Designing a minibinder for ribosomal protein bS16

The target is bS16, a protein of the small ribosomal subunit, from a Planctomycetota bacterium.

Target sequence: MAVRIRLTRYGKKNRSYSRVAVFDSRSRRDGRYLECLGGYDPLVKDPAKKLTVNVERLQHWVRHGARPTPNLEKILEHCGVSLQSPPPAKAAPVKPSAKK

The site spans strand residues including Arg4, Arg6, Thr8, Arg9, Phe23 and Tyr40, a loop bearing Pro42, and a helical stretch from Pro70 to His78. The binder has 93 residues and meets the site mainly through helices 1, 2 and 4.

Starting binder, the first lead: SLESKIEVIMALIMEIFVDALMENGVDQSELDELDELWDRLSKKDKKKVLIKLIKEIKKYAKETGSKKVFETYGFMSALLKQLEKAEEEAENQ

Computed backbone of the complex, before any changes:
Amino acid sequence: MAVRIRLTRYGKKNRSYSRVAVFDSRSRRDGRYLECLGGYDPLVKDPAKKLTVNVERLQHWVRHGARPTPNLEKILEHCGVSLQSPPPAKAAPVKPSAKK
Amino acid sequence: SLESKIEVIMALIMEIFVDALMENGVDQSELDELDELWDRLSKKDKKKVLIKLIKEIKKYAKETGSKKVFETYGFMSALLKQLEKAEEEAENQ
């Protein structure tokens, strides 16, 4: 039911570097994520480069009901990342994952 | 803008705290409630909450001697200093 997209800290030594990751509220409380969508480095000055996220995967999860936290929404907006993909020119079929 | 930067810095400080809670076993439903309470606060009240949280985390770090808690305190405290500088810049314009 509740699938959340959060920032989580990564590489604990010396750096406040974060990953953008997907969590399921019904899973274990061990902090493990379902998928990592990218990273956020606040030390990079260019807002377009601070956030390195797979926008397609982000938008996929949002379309399927995942909700970014309010704080992450603010960070995404500041970095110019859209949560909504434009509609396709016509209803393109979802690409099937071969075997996987 | 300086106002957008201020809000992003506050969001980052809160996310560091929330991540520490999650690492210590707080479940997602409790984190979601915290996110909602936080989001309803004004900017002024958010800053007051962050100052109190950082003081409590420093106290807890001293009581436990935990390296991880000291690291969390350090990241949050450094960002609070950046927040205060950004606020001073906004006032001086």
């Amino acid at each position: 039911m509740a699938v959340r997209i959060r920032l989580t800290r990564y590489g604990k030594k010396n750096r406040s570097y974060s990953r953008v990751a997907v969590f399921d509220s019904r899973s274990r409380r061990d902090g493990r994520y379902l998928e990592c969508l990218g990273g956020y480095d606040p030390l990079v000055k260019d807002p377009a480069k601070k956030l390195t996220v797979n926008v397609e995967r982000l938008q996929h999860w949002v379309r399927h009901g995942a909700r970014p936290t309010p704080n992450l929404e603010k960070i995404l907006e500041h970095c110019g990342v859209s949560l909504q993909s434009p509609p396709p020119a016509k209803a393109a079929p979802v690409k099937p994952s071969a075997k996987k | 803008s300086l106002e957008s930067k201020i809000e992003v810095i506050m969001a980052l400080i809160m996310e560091i705290f929330v991540d520490a809670l999650m690492e210590n076993g707080v479940d997602q439903s409790e984190l979601d409630e915290l996110d909602e309470l936080w989001d309803r606060l004004s900017k002024k009240d958010k800053k007051k909450v962050l100052i109190k949280l950082i003081k409590e985390i420093k106290k807890y770090a001293k009581e436990t001697g935990s390296k991880k808690v000291f690291e969390t305190y350090g990241f949050m405290s450094a960002l609070l200093k950046q927040l205060e500088k950004a606020e001073e810049e906004a006032e001086n314009q």

Every structure and effect described here comes from computational prediction, not measurement. Mutations are always in the binder, and each step is compared with the current lead.

1. Q: What follows from Glu7 to Asp, Leu12 to Arg and Asp32 to Tyr?

A: Predicted affinity falls sharply, and no reliable binding pose emerges. In the lead, Glu7 lies against target Lys74, Leu12 against target Tyr40 and Ile75, and Asp32 forms salt bridges with target Arg4 and Arg6. Putting charge on a hydrophobic patch and removing an acid could both be costly, but their effects cannot be separated.

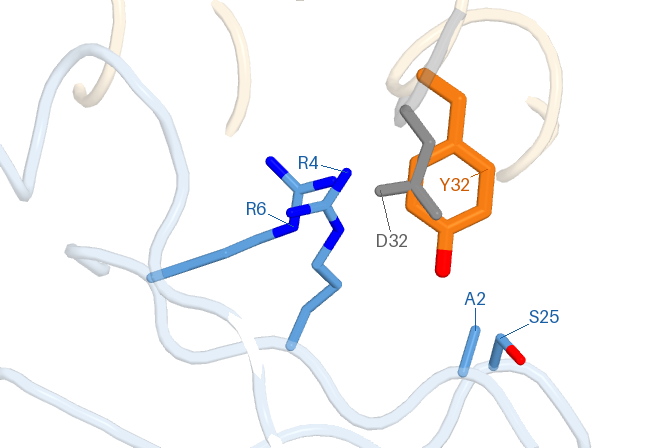
Asp32 to Tyr, overlaid on the lead's pose near target Arg4 and Arg6, with the old side chain gray, the new one orange and target residues blue. Here and below, any dashes link polar atoms that lie close in one sampled model; a bond that most other predictions lack is treated as absent in the text.

2. Q: How does the binder fare with Ala11 to Arg, Glu36 to Phe and Glu71 to Gly?

A: The calculation strongly disfavors the set and cannot place the binder with confidence. Ala11 sits against target Asn71 and Ile75, while the two glutamates only graze the target. Crowding by arginine is a plausible cause, though glycine may also weaken helix 4.

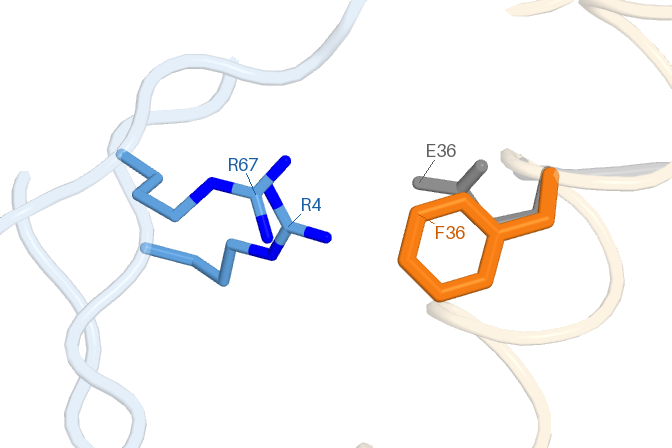
Glu36 to Phe, overlaid on the lead's pose near target Arg4 and Arg67.

3. Q: What do Ile16 to Thr and Asp35 to Tyr do?

A: They are expected to hurt. Position 16 moves from skimming target Ser16 to touching target Arg9. On helix 2, Tyr35 meets target Thr69 and Pro70 but replaces the salt bridge to target Arg6 with a hydrogen bond. Binder Ala11 and Leu12 also lose target Ile75. The lost charge pairing and shifted packing may both contribute.

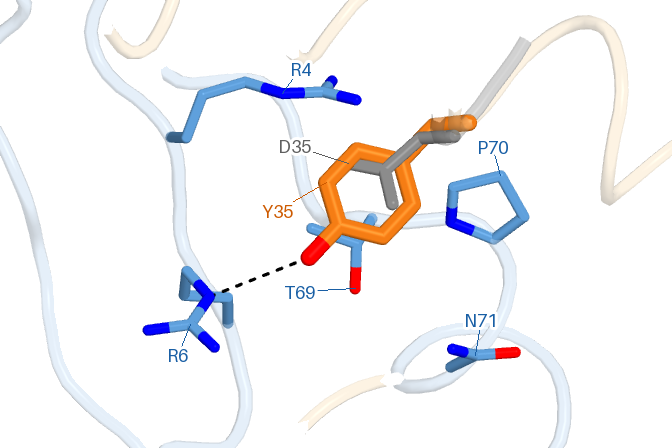
Asp35 to Tyr beside target Arg6, Thr69 and Pro70.

4. Q: What is the effect of Val8 to Ala, Gln28 to Met and Gln82 to Met?

A: Predicted affinity rises, and this variant becomes the current lead. Ala8 keeps valine's contacts with target Ile75 and His78. Met28 gives up a hydrogen bond to target Arg6, stays against target Ser25 and reaches target Phe23. Met82 brushes target Pro42 and Leu43, where glutamine made no lasting contact. Added hydrophobic contact may explain the gain, but no single mutation can be credited.

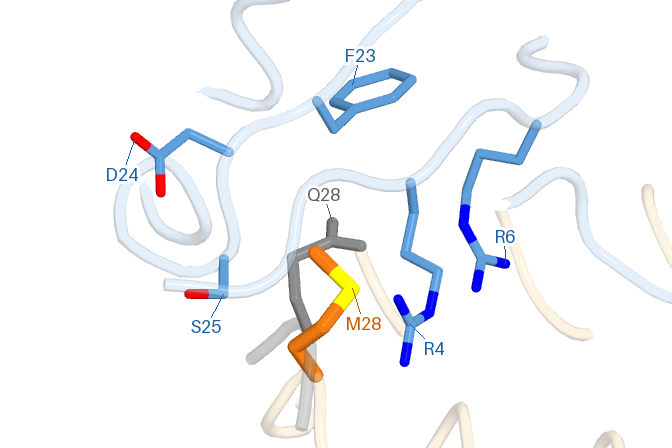
Gln28 to Met near target Arg6, Phe23 and Ser25.

5. Q: What happens with Leu12 to Asn?

A: It is predicted to be strongly deleterious, leaving no dependable pose. From helix 1, Leu12 rests on target Tyr40 and Pro42. Asparagine is similar in size but polar, so this patch probably needs a hydrophobic partner.

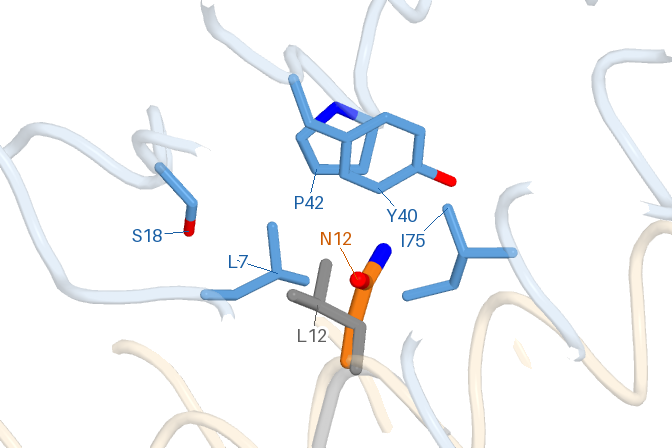
Leu12 to Asn, overlaid on the lead's pose near target Tyr40, Pro42 and Ile75.

6. Q: How does Met22 to Ile compare with the lead?

A: The calculation disfavors it. Met22 on helix 1 touches target Arg6 and Phe23, whereas isoleucine retains only Arg6. The shorter, branched side chain apparently cannot reach the aromatic ring.

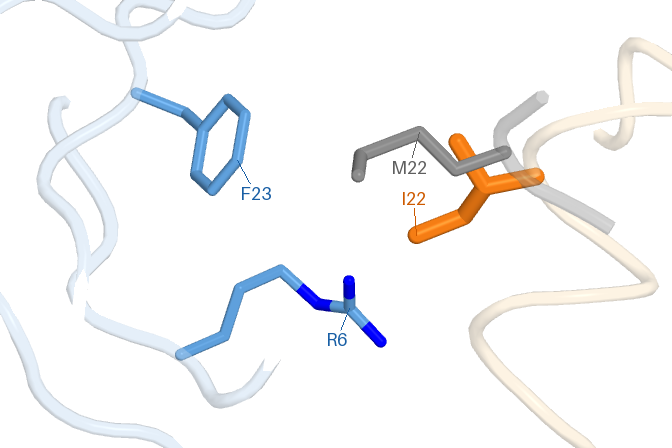
Met22 to Ile near target Arg6 and Phe23.

7. Q: What comes of Asp32 to Leu, Asp39 to Glu and Glu71 to Asp?

A: Predicted affinity drops steeply. Leu32 still touches target Arg4 but cannot form the old salt bridge, and Glu39 keeps the contact with target Pro70. Asp71 pairs with target Arg9, which binder Phe75 no longer touches, and binder Asp35 picks up target Arg4. These new salt bridges do not rescue the design. Losing the acid at position 32 is one possible cause.

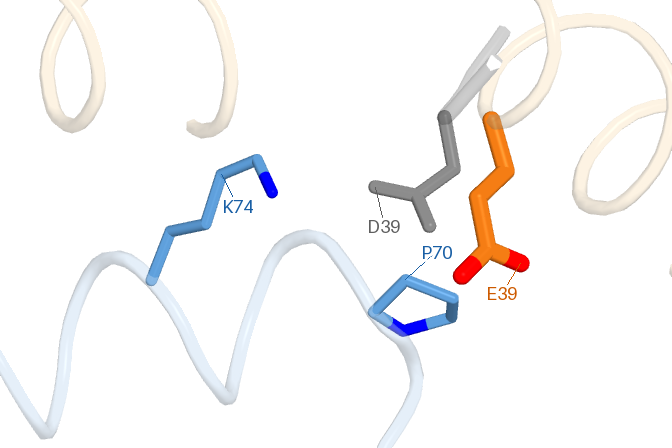
Asp39 to Glu near target Pro70 and Lys74.

8. Q: What does Leu12 to Phe do?

A: It is predicted to be neutral, so the lead stands. The ring keeps target Tyr40 and Pro42 and adds target Leu7, Ser18 and Ile75. The patch seems to accept a larger hydrophobic group without rewarding the extra contact.

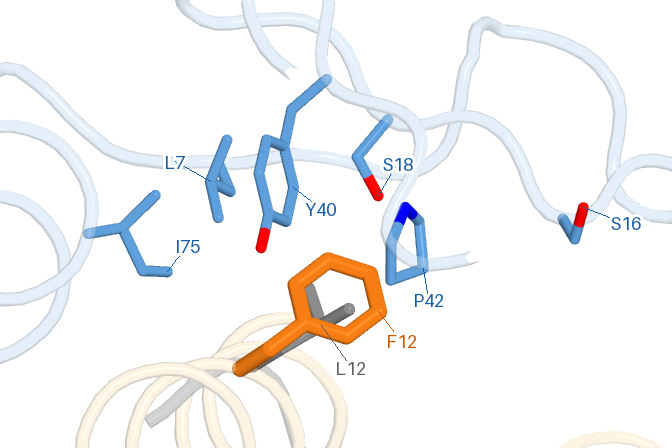
Leu12 to Phe among target Leu7, Ser18, Tyr40, Pro42 and Ile75.

9. Q: What about Trp38 to Phe with Asp39 to Ala?

A: Predicted affinity holds about level, and neither mutation is kept. Phe38 loses tryptophan's hydrogen bond to target Asn71 but still leans on that residue, and Ala39 stays against target Pro70. The hydrogen bond looks dispensable, although new contacts, such as one from binder Thr72 to target Arg9, may compensate.

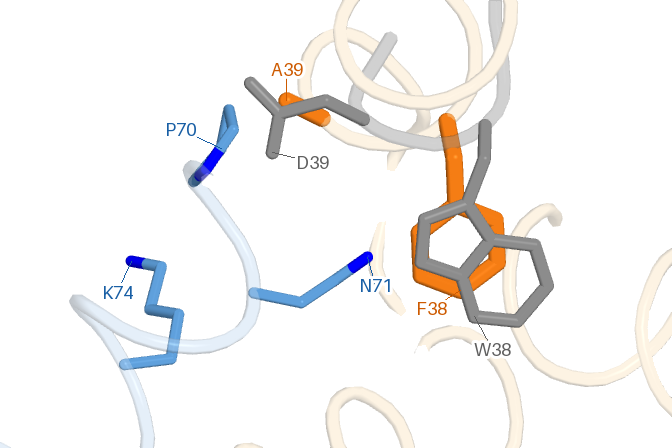
Trp38 to Phe and Asp39 to Ala near target Pro70, Asn71 and Lys74.

10. Q: How do Lys5 to Ala, Asp39 to Ala and Val69 to Ala perform?

A: The calculation neither favors nor disfavors them, and the lead is unchanged. Position 5 loses most of its contact with target His78, Ala39 still meets target Pro70, and position 69 has no lasting target contact either way. These side chains seem to contribute little.

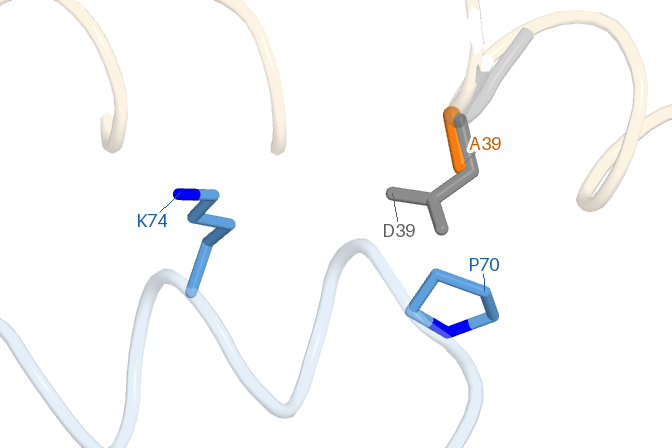
Asp39 to Ala near target Pro70 and Lys74.

11. Q: What results from Glu15 to Asn, Asp19 to Leu and Met82 to Trp?

A: The set is expected to hurt badly, and the pose becomes uncertain. On helix 1, Glu15 touches target Leu7 and Asn71 and hydrogen-bonds to target Thr69, while Asp19 hydrogen-bonds to target Thr8 and the backbone of target Arg9. Leucine's side chain cannot make such bonds, and asparagine has less reach than glutamate. Disrupting this network is a likely cause, though bulky Trp82 near target Pro42 and Leu43 may contribute.

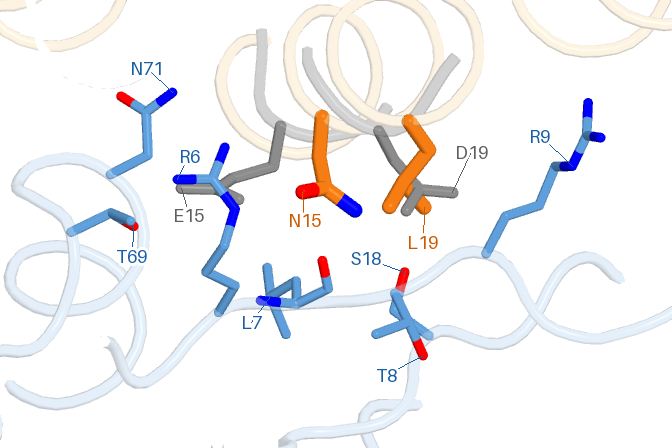
Glu15 to Asn and Asp19 to Leu near target Leu7, Thr8, Arg9, Thr69 and Asn71.

12. Q: What is the effect of Phe75 to Asp?

A: Predicted affinity falls dramatically, with no trustworthy pose. From helix 4, binder Phe75 lies against target Arg9 and Ser16. An acid might seem to suit arginine, but the ring's broad nonpolar surface appears to matter more, perhaps also for the binder's own fold.

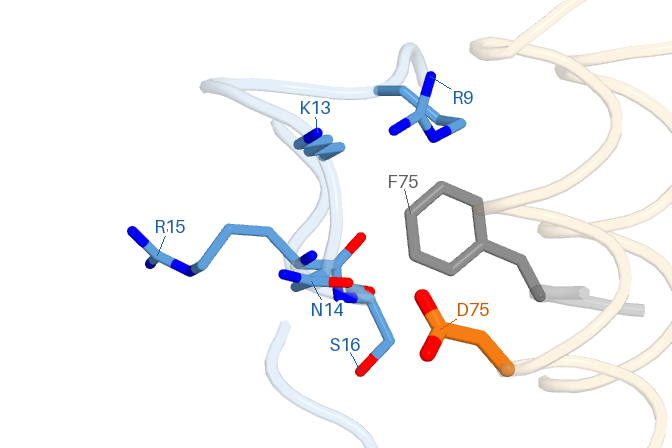
Phe75 to Asp, overlaid on the lead's pose near target Arg9 and Ser16.

13. Q: What happens with Met22 to Arg and Lys68 to Ser?

A: The pair is predicted to be beneficial and joins the current lead. Arg22 lets go of target Arg6, keeps target Phe23, and hydrogen-bonds to target Thr8 and the backbone of target Gly31. Ser68 grazes target Arg9, where lysine had no stable contact. Arginine may offer methionine's reach plus a polar tip, and removing lysine may ease repulsion, but neither is tested alone.

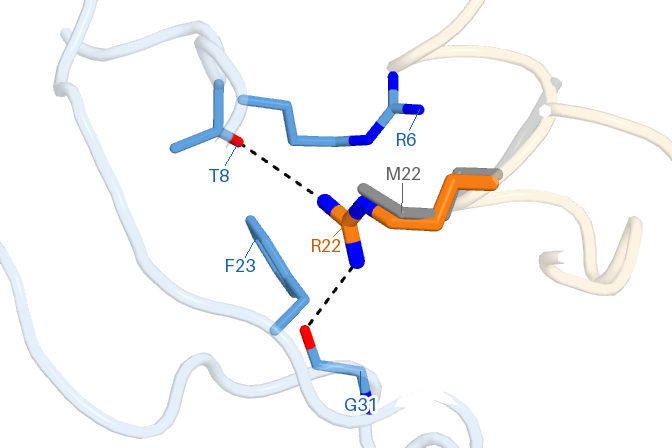
Met22 to Arg near target Arg6, Thr8, Phe23 and Gly31.

14. Q: How does Tyr60 to Leu fare?

A: The calculation favors it, and it is carried forward. Neither side chain at this helix 3 position makes lasting contact with the target. Elsewhere, binder Met28 loses target Phe23, and binder Lys46 approaches the like-charged target Lys74. The contacts do not explain the gain, which may arise within the binder's fold.

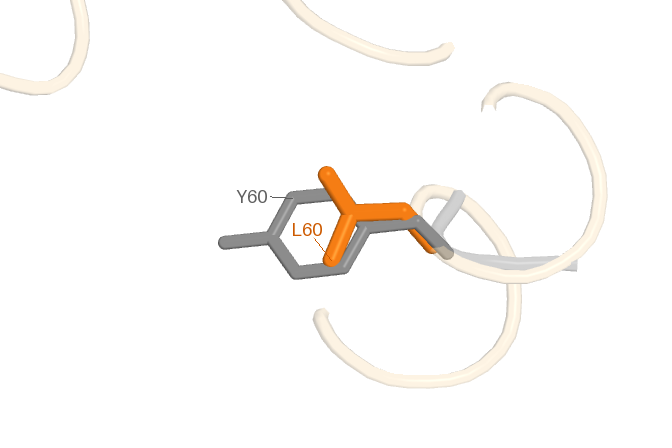
Tyr60 to Leu, with no target residue close enough to draw.

15. Q: What follows from Leu12 to Asn, Trp38 to Phe and Ala78 to Met?

A: The combination is heavily disfavored by the calculation and yields no credible pose. It removes leucine from target Tyr40, Pro42 and Ile75, along with Trp38's hydrogen bond to target Asn71. Binder Ala78 has no regular target contact. Steps 5 and 9 point to Asn12 as the likeliest cause.

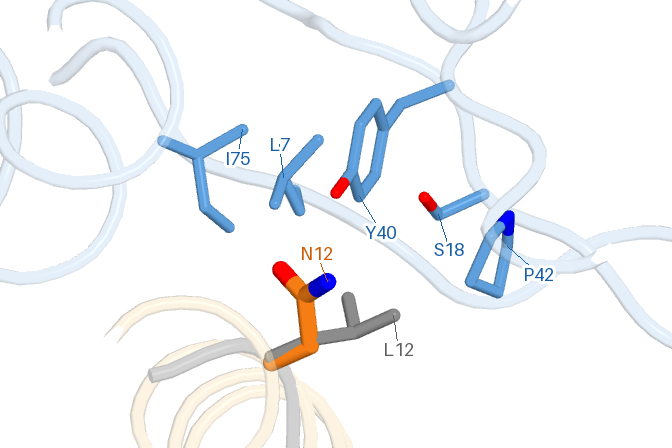
Leu12 to Asn from this triple variant, overlaid on the lead's pose near target Tyr40, Pro42 and Ile75.

16. Q: What does Leu12 to Asn do alone in the current lead?

A: Predicted affinity again plunges, and the binder cannot be reliably placed. Replacing the leucine against target Tyr40, Pro42 and Ile75 is thus enough to account for step 15. The gains made elsewhere do not appear to relax the need for a hydrophobic residue here.

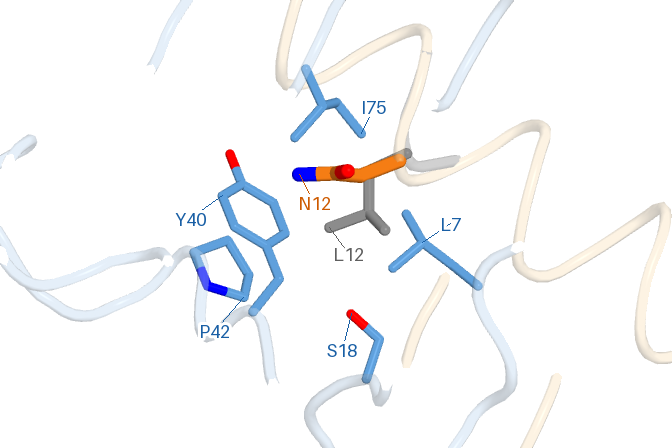
Leu12 to Asn alone, overlaid on the lead's pose near target Tyr40, Pro42 and Ile75.

17. Q: What is the result of Val18 to Ala?

A: It is expected to make little difference and is not kept. Val18 on helix 1 rests against target Arg6, which alanine only just reaches. That contact seems minor.

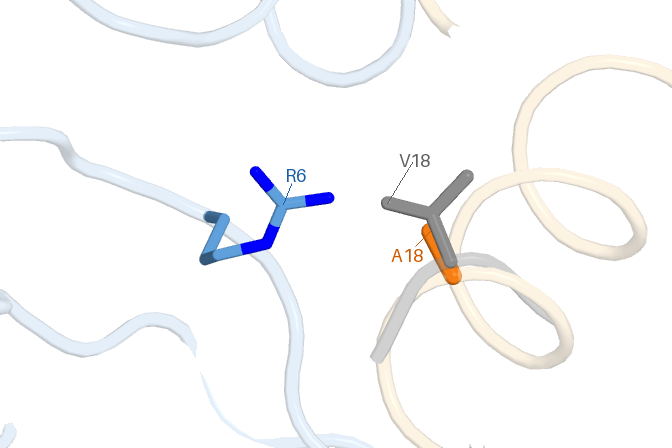
Val18 to Ala beside target Arg6.

18. Q: What comes of Ala11 to Gln?

A: It is predicted to be highly deleterious, and no convincing pose is found. Ala11 fits against target Asn71 and Ile75, where helix 1 meets the target's helical stretch. There is probably no room for a long polar side chain, which also fits the result with arginine in step 2.

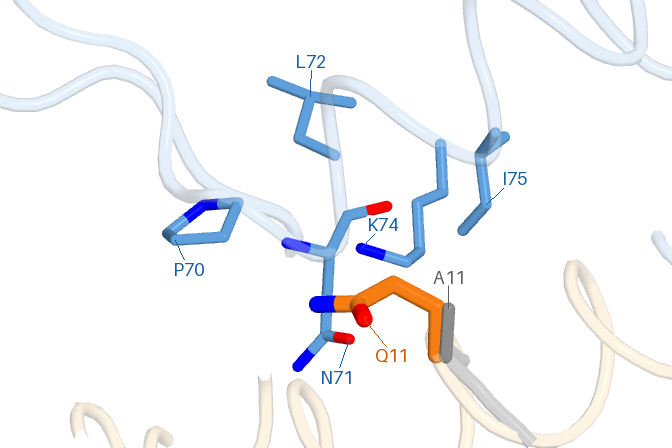
Ala11 to Gln, overlaid on the lead's pose near target Asn71, Lys74 and Ile75.

The best design is the lead from step 14, carrying Val8 to Ala, Met22 to Arg, Gln28 to Met, Tyr60 to Leu, Lys68 to Ser and Gln82 to Met. Its predicted affinity is far above that of the start, and its interface is modelled with confidence.

Final binder: SLESKIEAIMALIMEIFVDALRENGVDMSELDELDELWDRLSKKDKKKVLIKLIKEIKKLAKETGSKSVFETYGFMSALLKMLEKAEEEAENQ

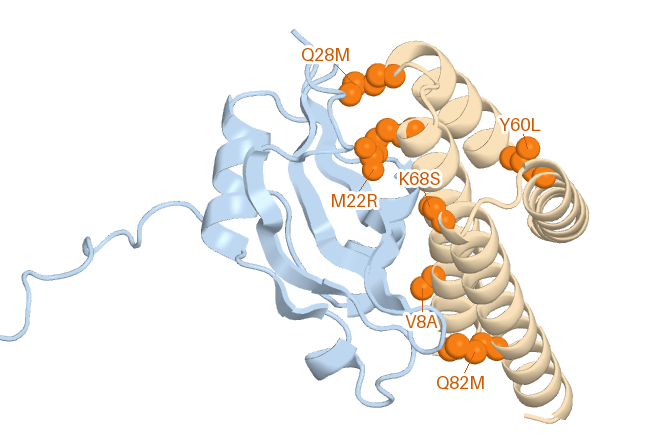
The final complex, with the target pale blue, the binder pale orange and side chains that differ from the start as orange spheres.

What does this target want? The predictions most clearly favor a small residue at binder position 11 against target Asn71 and Ile75, leucine or phenylalanine at 12 against target Tyr40 and Pro42, and phenylalanine at 75 against target Arg9 and Ser16. Position 22 seems to need a side chain long enough to reach target Phe23, a contact that Arg22 keeps in the final model while its hydrogen bonds do not persist.

On evidence from combined mutations, the predictions also favor keeping binder Glu15 and Asp19 for hydrogen bonds around target Thr69 and Thr8, and binder Asp32 and Asp35 opposite target Arg4 and Arg6. Methionines at 28 and 82 belong to a favored set, and leucine at 60 is favored away from the interface. Positions 5, 18, 38, 39 and 69 tolerate the smaller side chains tried. The calculations argue against long polar residues at 11, polar ones at 12, isoleucine at 22 and aspartate at 75.